# Tuning an antibody Fv against a bacterial FlgD Ig-like domain-containing protein

Target sequence: MKRYAWAVLGLGLRAAGAAVSGAWGQTPPPVVELKQNYPNPFNPATTIPFALSGELFANGHRPRVTLKIYNVLAQLVVVPILQGTGEPLDNLELTCSSPSGCAYSAYWDGNVPRTGEQAASGVYLYQLTVDGRRYTKKMIVMK

Starting Fv: VH: QVQLQESGPGLVKPSETLSLTCTVSGGSISSSNYTWTWIRQSPGKGLEWIGHIYHSGKTNYNPSLKSRLTISIDTSKTQFSLKLSSVTAADTAIYYCVRVAQNLHLDIWGQGTMVTVSS VL: DIQMTQSPSSLSASVGDRVTITCQASQDISDFLNWYQQKPGKAPKLLIYDADKLQTGVPSRFSGSGSGTDFTFTISSLQPEDIATYFCQHGLGLLSAFGGGTKVEIK

Computed backbone of the complex, before any changes:
């Protein structure tokens, strides 16, 4: 279920995706929405959805997107692929023809390229970077 | 305007190889923004994803067909192809080639080509 | 693998009627659920993407709702040109799957 809110007036307000008890939010959808991975917890694979609003593509701009997964020691574990193209999300240009924006999905099969083994059980962080701006969430591998 | 057109024999004998080509016109097949896909439709199974190929040549196949299936891409001819070996009557279907966008939309479909497997 | 269960398999309705079609996914697919219309002899055409978003050029009488495992497609006022088979499809993961389809006819 998606919730929309309008921005309250004024320069410097940011979109918030949370509804407050007893009232619908007025903040518009965020320009970049990094969603919770699914499934979570997962074994062995997970999908990481994210959405980009149409304004990121204004004037023919193609945002550059990176997604990195880290362990709790802040060590890079993997750069997952963009589902549907198979391209690593490593400074990848995305396109969108919809004025309202587009949804995308990254895929991680749970393999750690450096070791050639499946990721161990534990907490991992995933960080989306869109045109230099960073968004972070955590996920749980449970073997 | 990008267009996809399937071509190949409409009749294939049992145990032989079904071979289809999709010709892409009005655009490039070498873009990393798209995935080139085969989907078939039969009365018994409805729409069934067969497999796809990335511009890099890497493929993913439906596990039920994987042992008999080859998908390849020829960027110089702006074509991608399907070979399905050892066909039976169960492989009788309309075969579509389909372009898939970065947002997973199946955004351009070919007209479809009927393939009948019969003696 | 994620299976899609679509119901009903067919329905008949009068012009102007509200038509509702459902899909259930065998596991949570968030909002990664699309709806396609296929007229006889033609390739499927995308109507609704990401559960509830209307594709450009699609009439507003078409809508979608749901998330997770349960999804609904609605035609608010059935028109004669809406005679078609409708399919749900998920795009989550490396494997795509389609619902079995719903054939919509006019009484």
């Amino acid at each position: 279920m998606k919730r929309y809110a309008w921005a309250v007036l004024g320069l410097g307000l940011r979109a918030a995706g949370a509804a407050v008890s007893g009232a619908w939010g007025q903040t518009p959808p965020p320009v970049v929405e990094l969603k919770q991975n699914y499934p979570n917890p997962f074994n062995p694979a997970t999908t990481i959805p994210f959405a980009l609003s149409g304004e990121l593509f204004a004037n023919g701009h193609r945002p550059r997107v990176t997604l990195k997964i880290y362990n709790v020691l802040a060590q890079l574990v993997v750069v997952p692929i963009l589902q549907g193209t198979g391209e690593p999300l490593d400074n990848l240009e995305l396109t969108c023809s919809s004025p309202s924006g587009c949804a995308y999905s990254a895929y991680w099969d749970g393999n750690v390229p450096r070791t050639g083994e499946q990721a161990a059980s534990g907490v991992y962080l995933y960080q989306l970077t869109v045109d230099g701006r960073r968004y972070t969430k955590k996920m749980i591998v449970m073997k | 305007q990008v267009q996809l057109q399937e071509s190949g024999p409409g009749l294939v004998k049992p145990s032989e190889t079904l071979s289809l080509t999709c010709t892409v016109s009005g655009g490039s097949i070498s873009s990393s923004n798209y995935t080139w896909t085969w989907i078939r439709q039969s009365p018994g199974k409805g729409l069934e994803w067969i497999g796809h190929i990335y511009h890099s040549g890497k493929t993913n196949y439906n596990p039920s067909l994987k042992s008999r299936l080859t998908i390849s891409i020829d960027t110089s001819k702006t074509q991608f192809s399907l070979k399905l070996s050892s066909v039976t009557a169960a492989d009788t279907a309309i075969y579509y080639c389909v372009r898939v966008a970065q947002n997973l939309h199946l955004d351009i479909w070919g007209q479809g080509t009927m393939v009948t497997v019969s003696s | 693998d994620i299976q899609m269960t679509q119901s009903p398999s067919s329905l008949s309705a009068s012009v102007g009627d509200r038509v509702t079609i459902t899909c259930q996914a065998s596991q949570d697919i968030s909002d990664f659920l699309n709806w396609y219309q296929q007229k006889p002899g033609k390739a499927p055409k995308l109507l609704i993407y990401d559960a509830d978003k209307l594709q450009t050029g699609v009439p507003s009488r078409f809508s979608g709702s749901g998330s997770g495992t349960d999804f609904t497609f609605t035609i608010s006022s059935l028109q004669p040109e809406d005679i078609a088979t409708y399919f749900c499809q998920h795009g989550l993961g490396l494997l795509s799957a389609f619902g079995g389809g719903t054939k919509v006819e006019i009484k």

Numbering runs sequentially along each chain and follows no antibody scheme. All structures and binding effects here are computed estimates that experiments would have to confirm.

The site centred on the target's Leu82 to Glu87 loop and nearby strands. The heavy chain met this loop, with its Gln102 also reaching target Glu93, Leu94, Thr95 and Tyr104. The light chain hydrogen-bonded to target Gln83 and covered target Lys35, Tyr38, Thr47, Pro49 and Tyr107.

## Heavy-chain Leu104His and light-chain Gly93Asp

Heavy-chain Leu104 rested against target Gln83, which also hydrogen-bonded to the backbone of light-chain Gly93. Together, the substitutions were predicted to leave the Fv a far weaker binder than the start. No reliable pose emerged. Either change could have disturbed the fit around Gln83.

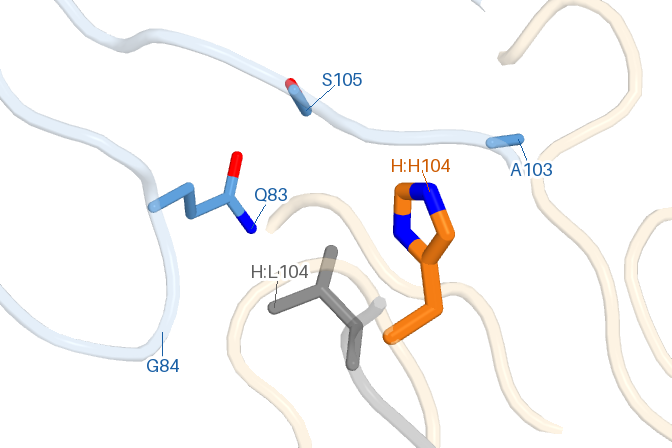
Heavy-chain Leu104His overlaid on the earlier pose, with the old side chain gray, the new one orange, and target Gln83, Gly84, Ala103 and Ser105 blue. The close-ups each come from a single predicted structure, whose polar contacts are dashed; a bond that most other predictions lack is treated as absent in the text.

## Heavy-chain Leu104Tyr

This variant changed only the leucine against target Gln83. Our model estimated that Leu104Tyr diminished binding relative to the start. The Fv could not be placed with confidence, perhaps because a rigid ring needed more room than leucine.

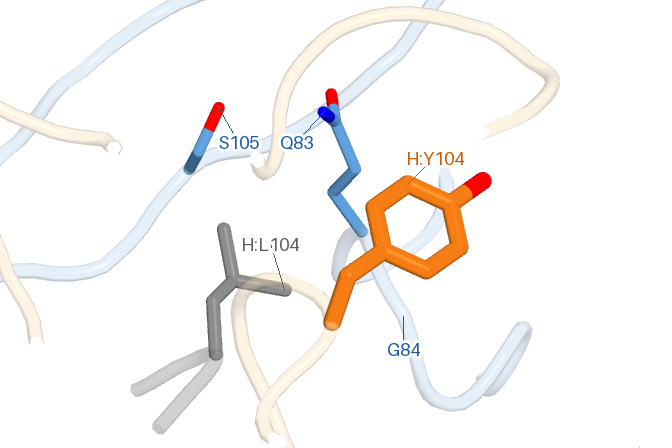
Heavy-chain Leu104Tyr with target Gln83, Gly84 and Ser105.

## Heavy-chain Asn33His and Tyr54Ala

Asn33 grazed target Thr85 and Glu93, while Tyr54 lay against target Thr85 and Gly86. Under these substitutions, the predicted interface became much weaker than the starting one. The pose was uncertain. Alanine probably sacrificed the ring's packing, though histidine may also have contributed.

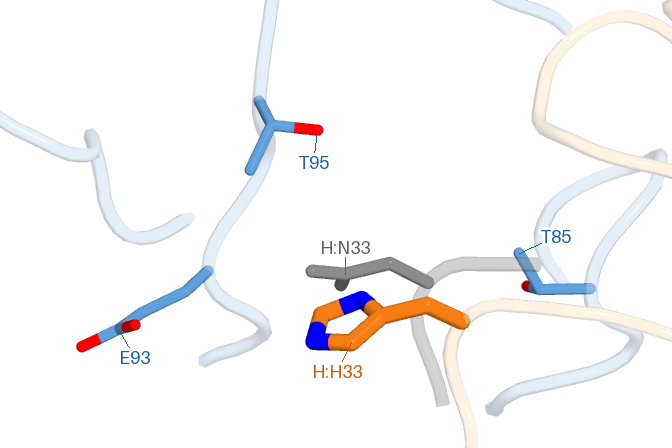
Heavy-chain Asn33His with target Thr85, Glu93 and Thr95.

## Heavy-chain Ser32Gly and light-chain Asp28His

Heavy-chain Ser32 sat against target Glu87, and light-chain Asp28 against target Tyr38. The pair left the Fv a stronger predicted binder, and both were carried forward in the best design so far.

Gly32 only brushed target Thr85 and Glu87, while His28 kept the Tyr38 contact. Histidine may suit an aromatic neighbour better than a carboxylate does, and glycine may have relaxed CDR-H1, but neither was tested alone.

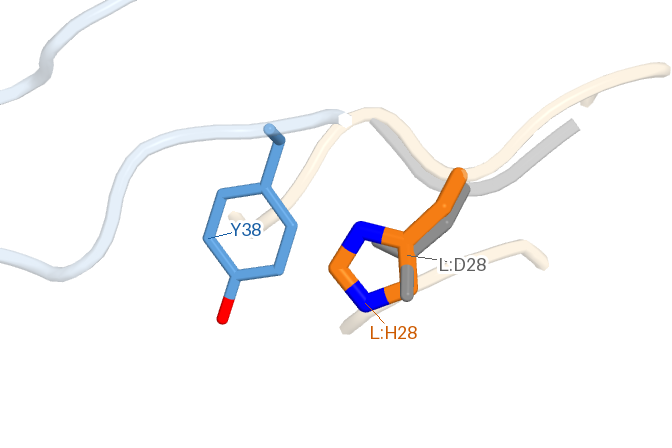
Light-chain Asp28His with target Tyr38.

## Heavy-chain Tyr34Thr and Tyr54Phe

Tyr34 lightly touched target Gly84 and Thr85, and Tyr54 now covered target Gly84 through Gly86. Our model estimated that the pair reduced binding relative to the best design so far.

Thr34 made no lasting contact, and Phe54 kept only Thr85. The Fv shifted, gaining contacts elsewhere but losing the hydrogen bonds from heavy-chain Thr35 and His55 to the target loop. One or both tyrosines probably helped keep that loop aligned.

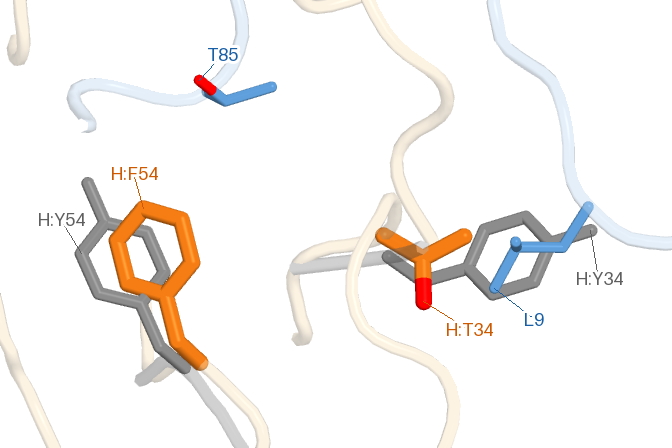
Heavy-chain Tyr54Phe and Tyr34Thr with target Leu9 and Thr85, the old binder overlaid on the new pose.

## Heavy-chain Leu104Phe and light-chain Gly93Val

Both original residues contacted target Gln83. With these substitutions, the modelled interface became far weaker. No dependable pose was found. Crowding by a ring would fit all three replacements of heavy-chain Leu104, and valine may also have strained a backbone suited to glycine.

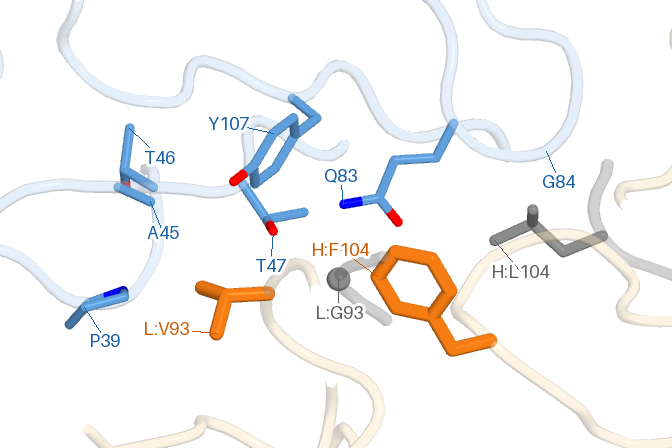
Light-chain Gly93Val and heavy-chain Leu104Phe with target residues including Thr47, Gln83, Gly84 and Tyr107.

## Heavy-chain Tyr54Trp

Tyr54 lay along target Gly84, Thr85 and Gly86. Tryptophan was predicted to leave the Fv a much weaker binder. The model settled on no convincing pose. Glycines expose a flat backbone surface that can suit a ring, but the larger indole may not have fitted.

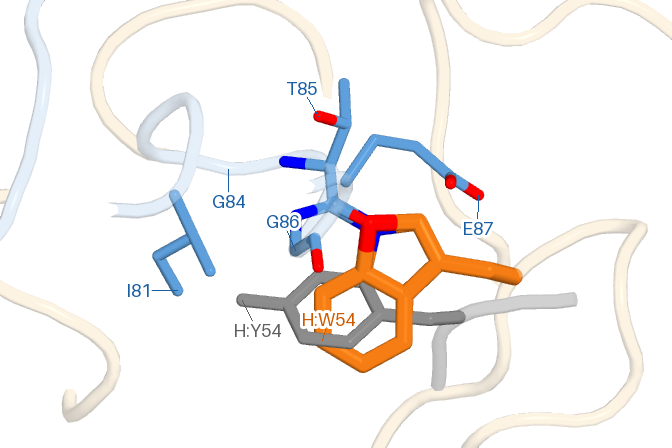
Heavy-chain Tyr54Trp with target Ile81 and Gly84 through Glu87.

## Heavy-chain His55Lys

His55 hydrogen-bonded to target Glu87. Our model estimated that lysine diminished binding.

Lys55 scarcely reached Glu87. Heavy-chain Asn33 gained packing against target Thr85, but heavy-chain Thr35 and Gln102 lost hydrogen bonds to the backbones of target Thr85 and Glu93, respectively. Histidine's geometry apparently mattered more than a complementary charge.

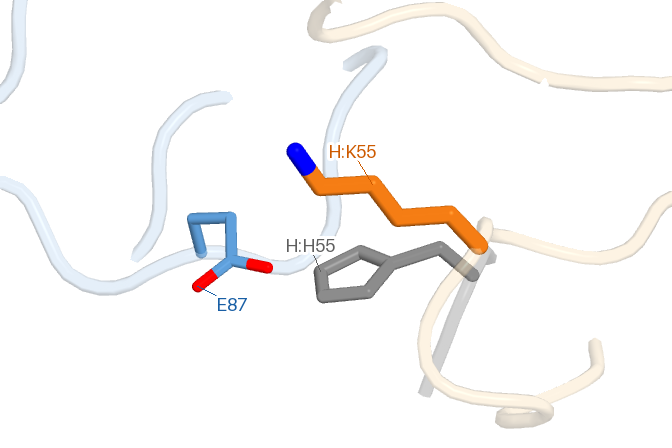
Heavy-chain His55Lys with target Glu87.

## Heavy-chain Tyr54Leu

This substitution replaced the ring over target Gly84 through Gly86 with a branched aliphatic group. Under Tyr54Leu, the computed interface became far weaker.

Leu54 contacted target Thr85 and Glu87 in a shifted pose. Despite new contacts elsewhere, heavy-chain Thr35 and His55 again lost their hydrogen bonds to the loop. Hydrophobicity alone seemed unable to replace tyrosine's shape and hydroxyl.

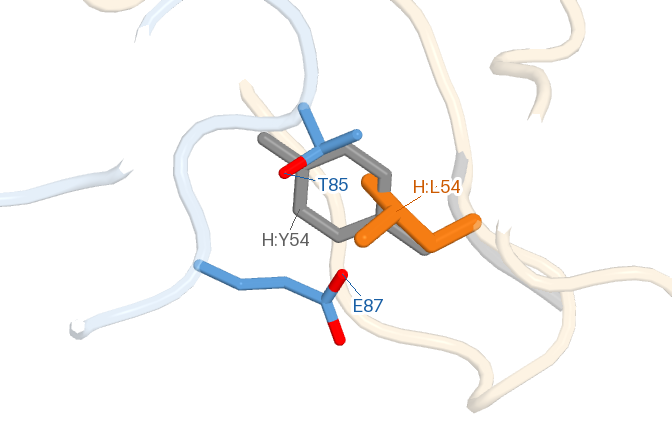
Heavy-chain Tyr54Leu with target Thr85 and Glu87, the old binder overlaid on the new pose.

## Heavy-chain Ala101Asp

Ala101, in CDR-H3, had no consistent contact with the target. Aspartate left the Fv a stronger predicted binder and joined the best design so far.

Asp101 only grazed target Gly84, but heavy-chain Asn103 gained a hydrogen bond to the backbone of target Ala103. The benefit may have been indirect, through the conformation of CDR-H3.

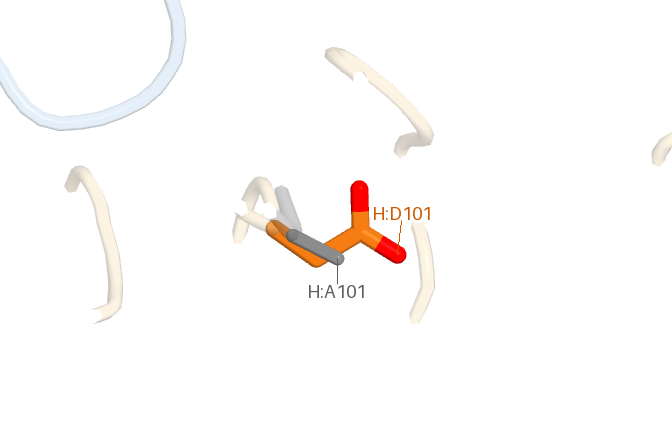
Heavy-chain Ala101Asp, with no target residue near enough to draw.

## Heavy-chain Asn103Leu and light-chain Leu94Met

Besides making that hydrogen bond, heavy-chain Asn103 touched target Cys102. Light-chain Leu94 leaned on target Tyr107. Our model estimated that the pair sharply diminished binding.

No trustworthy pose resulted. Leucine cannot form asparagine's side-chain hydrogen bonds, a plausible cause, although the methionine's share remained unknown.

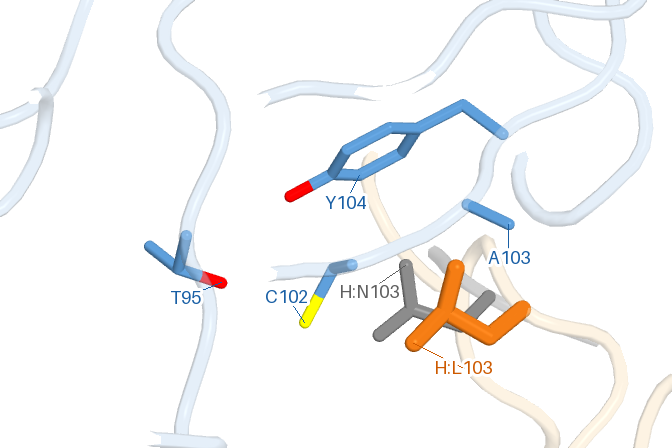
Heavy-chain Asn103Leu overlaid on the earlier pose, with target Thr95, Cys102, Ala103 and Tyr104.

## Heavy-chain Asn33Ile

Asn33 made only glancing contact with target Thr85 and Glu93. Under Asn33Ile, the predicted interface became much weaker. The pose was unresolved, and such slight contacts did not explain the loss. Asparagine may have supported the shape of CDR-H1, which would also fit the earlier histidine variant.

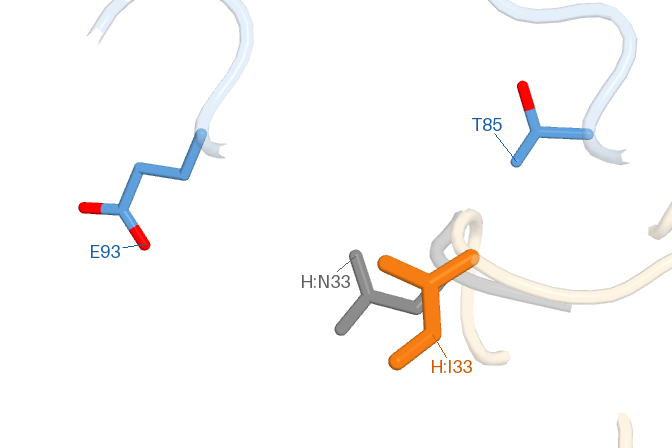
Heavy-chain Asn33Ile with target Thr85 and Glu93.

## Heavy-chain Val100Ser

Val100 just brushed target Gly84. Serine was predicted to leave the Fv a weaker binder.

Ser100 had no stable target contact, and the pose moved. The light chain gained packing, while heavy-chain Thr35, Tyr54 and His55 lost interactions with target Gly84, Gly86 and Glu87, respectively. Valine probably braced the heavy-chain loops.

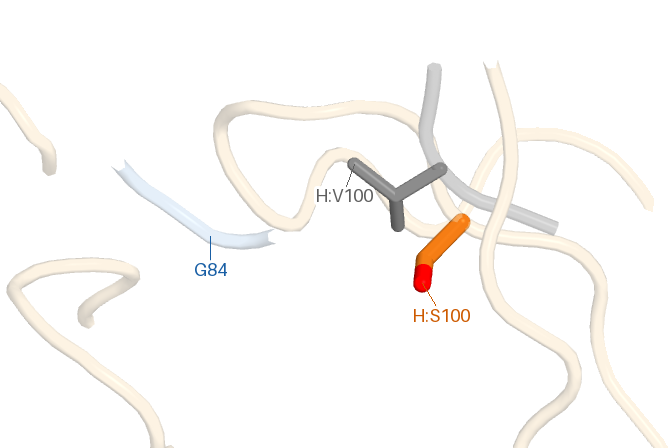
Heavy-chain Val100Ser with target Gly84.

## Heavy-chain Thr35Ser

Thr35 hydrogen-bonded to the backbones of target Gly84 and Thr85. Our model estimated that serine greatly boosted binding, and it was kept.

Ser35 retained only the Gly84 bond, but heavy-chain Tyr54 gained packing against target Ile81 and a hydrogen bond to the backbone of target Gln83. Removing a methyl group while keeping the hydroxyl may have let the loop seat more closely.

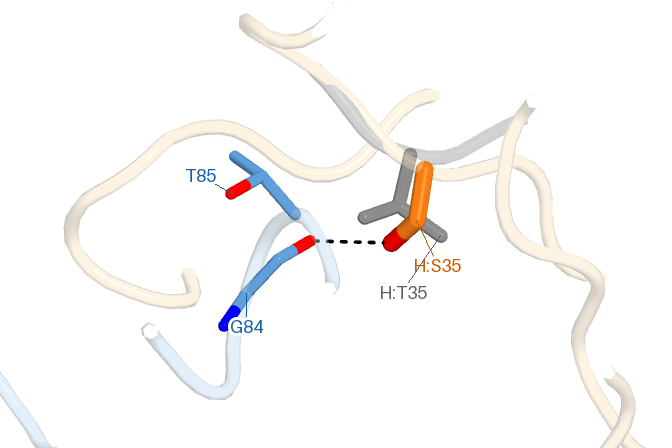
Heavy-chain Thr35Ser with target Gly84 and Thr85.

## The resulting design and what the target favored

The best design overall combined heavy-chain Ser32Gly, Thr35Ser and Ala101Asp with light-chain Asp28His. It was predicted to bind far better than the start, with a confidently modelled interface.

Final Fv: VH: QVQLQESGPGLVKPSETLSLTCTVSGGSISSGNYSWTWIRQSPGKGLEWIGHIYHSGKTNYNPSLKSRLTISIDTSKTQFSLKLSSVTAADTAIYYCVRVDQNLHLDIWGQGTMVTVSS VL: DIQMTQSPSSLSASVGDRVTITCQASQHISDFLNWYQQKPGKAPKLLIYDADKLQTGVPSRFSGSGSGTDFTFTISSLQPEDIATYFCQHGLGLLSAFGGGTKVEIK

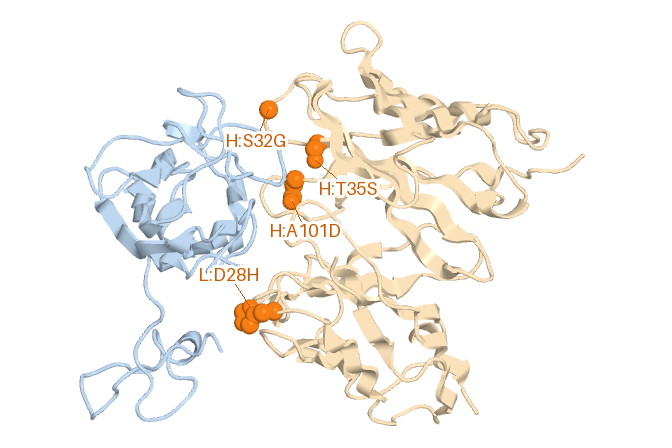
The whole final complex, with the target pale blue, the binder pale orange and side chains that differ from the start as orange spheres.

The predictions favored a close fit around the target's Ile81 to Glu87 loop. On the heavy chain, that meant a small hydroxyl at 35 for the loop backbone, tyrosine at 54, histidine at 55 for target Glu87, and leucine at 104 against target Gln83. Heavy-chain Asn33, Val100 and Asp101 were preferred despite little direct contact, and Gln102 and Asn103 supplied amides for hydrogen bonding beside the loop.

On the light chain, Asp31 paired with target Lys35, the Gly91 and Gly93 backbones held target Gln83, and Phe32, Leu92 and Leu94 provided hydrophobic packing, though none was varied alone. Light-chain His28 and heavy-chain Gly32 were favored as a pair.

The heavy-chain changes to avoid, by these predictions, were rings at 104, lysine at 55, isoleucine at 33, serine at 100 and replacements for Tyr54. Wherever the pose shifted and lost its hydrogen bonds to target Gly84 and Glu87, new contacts elsewhere did not restore predicted binding.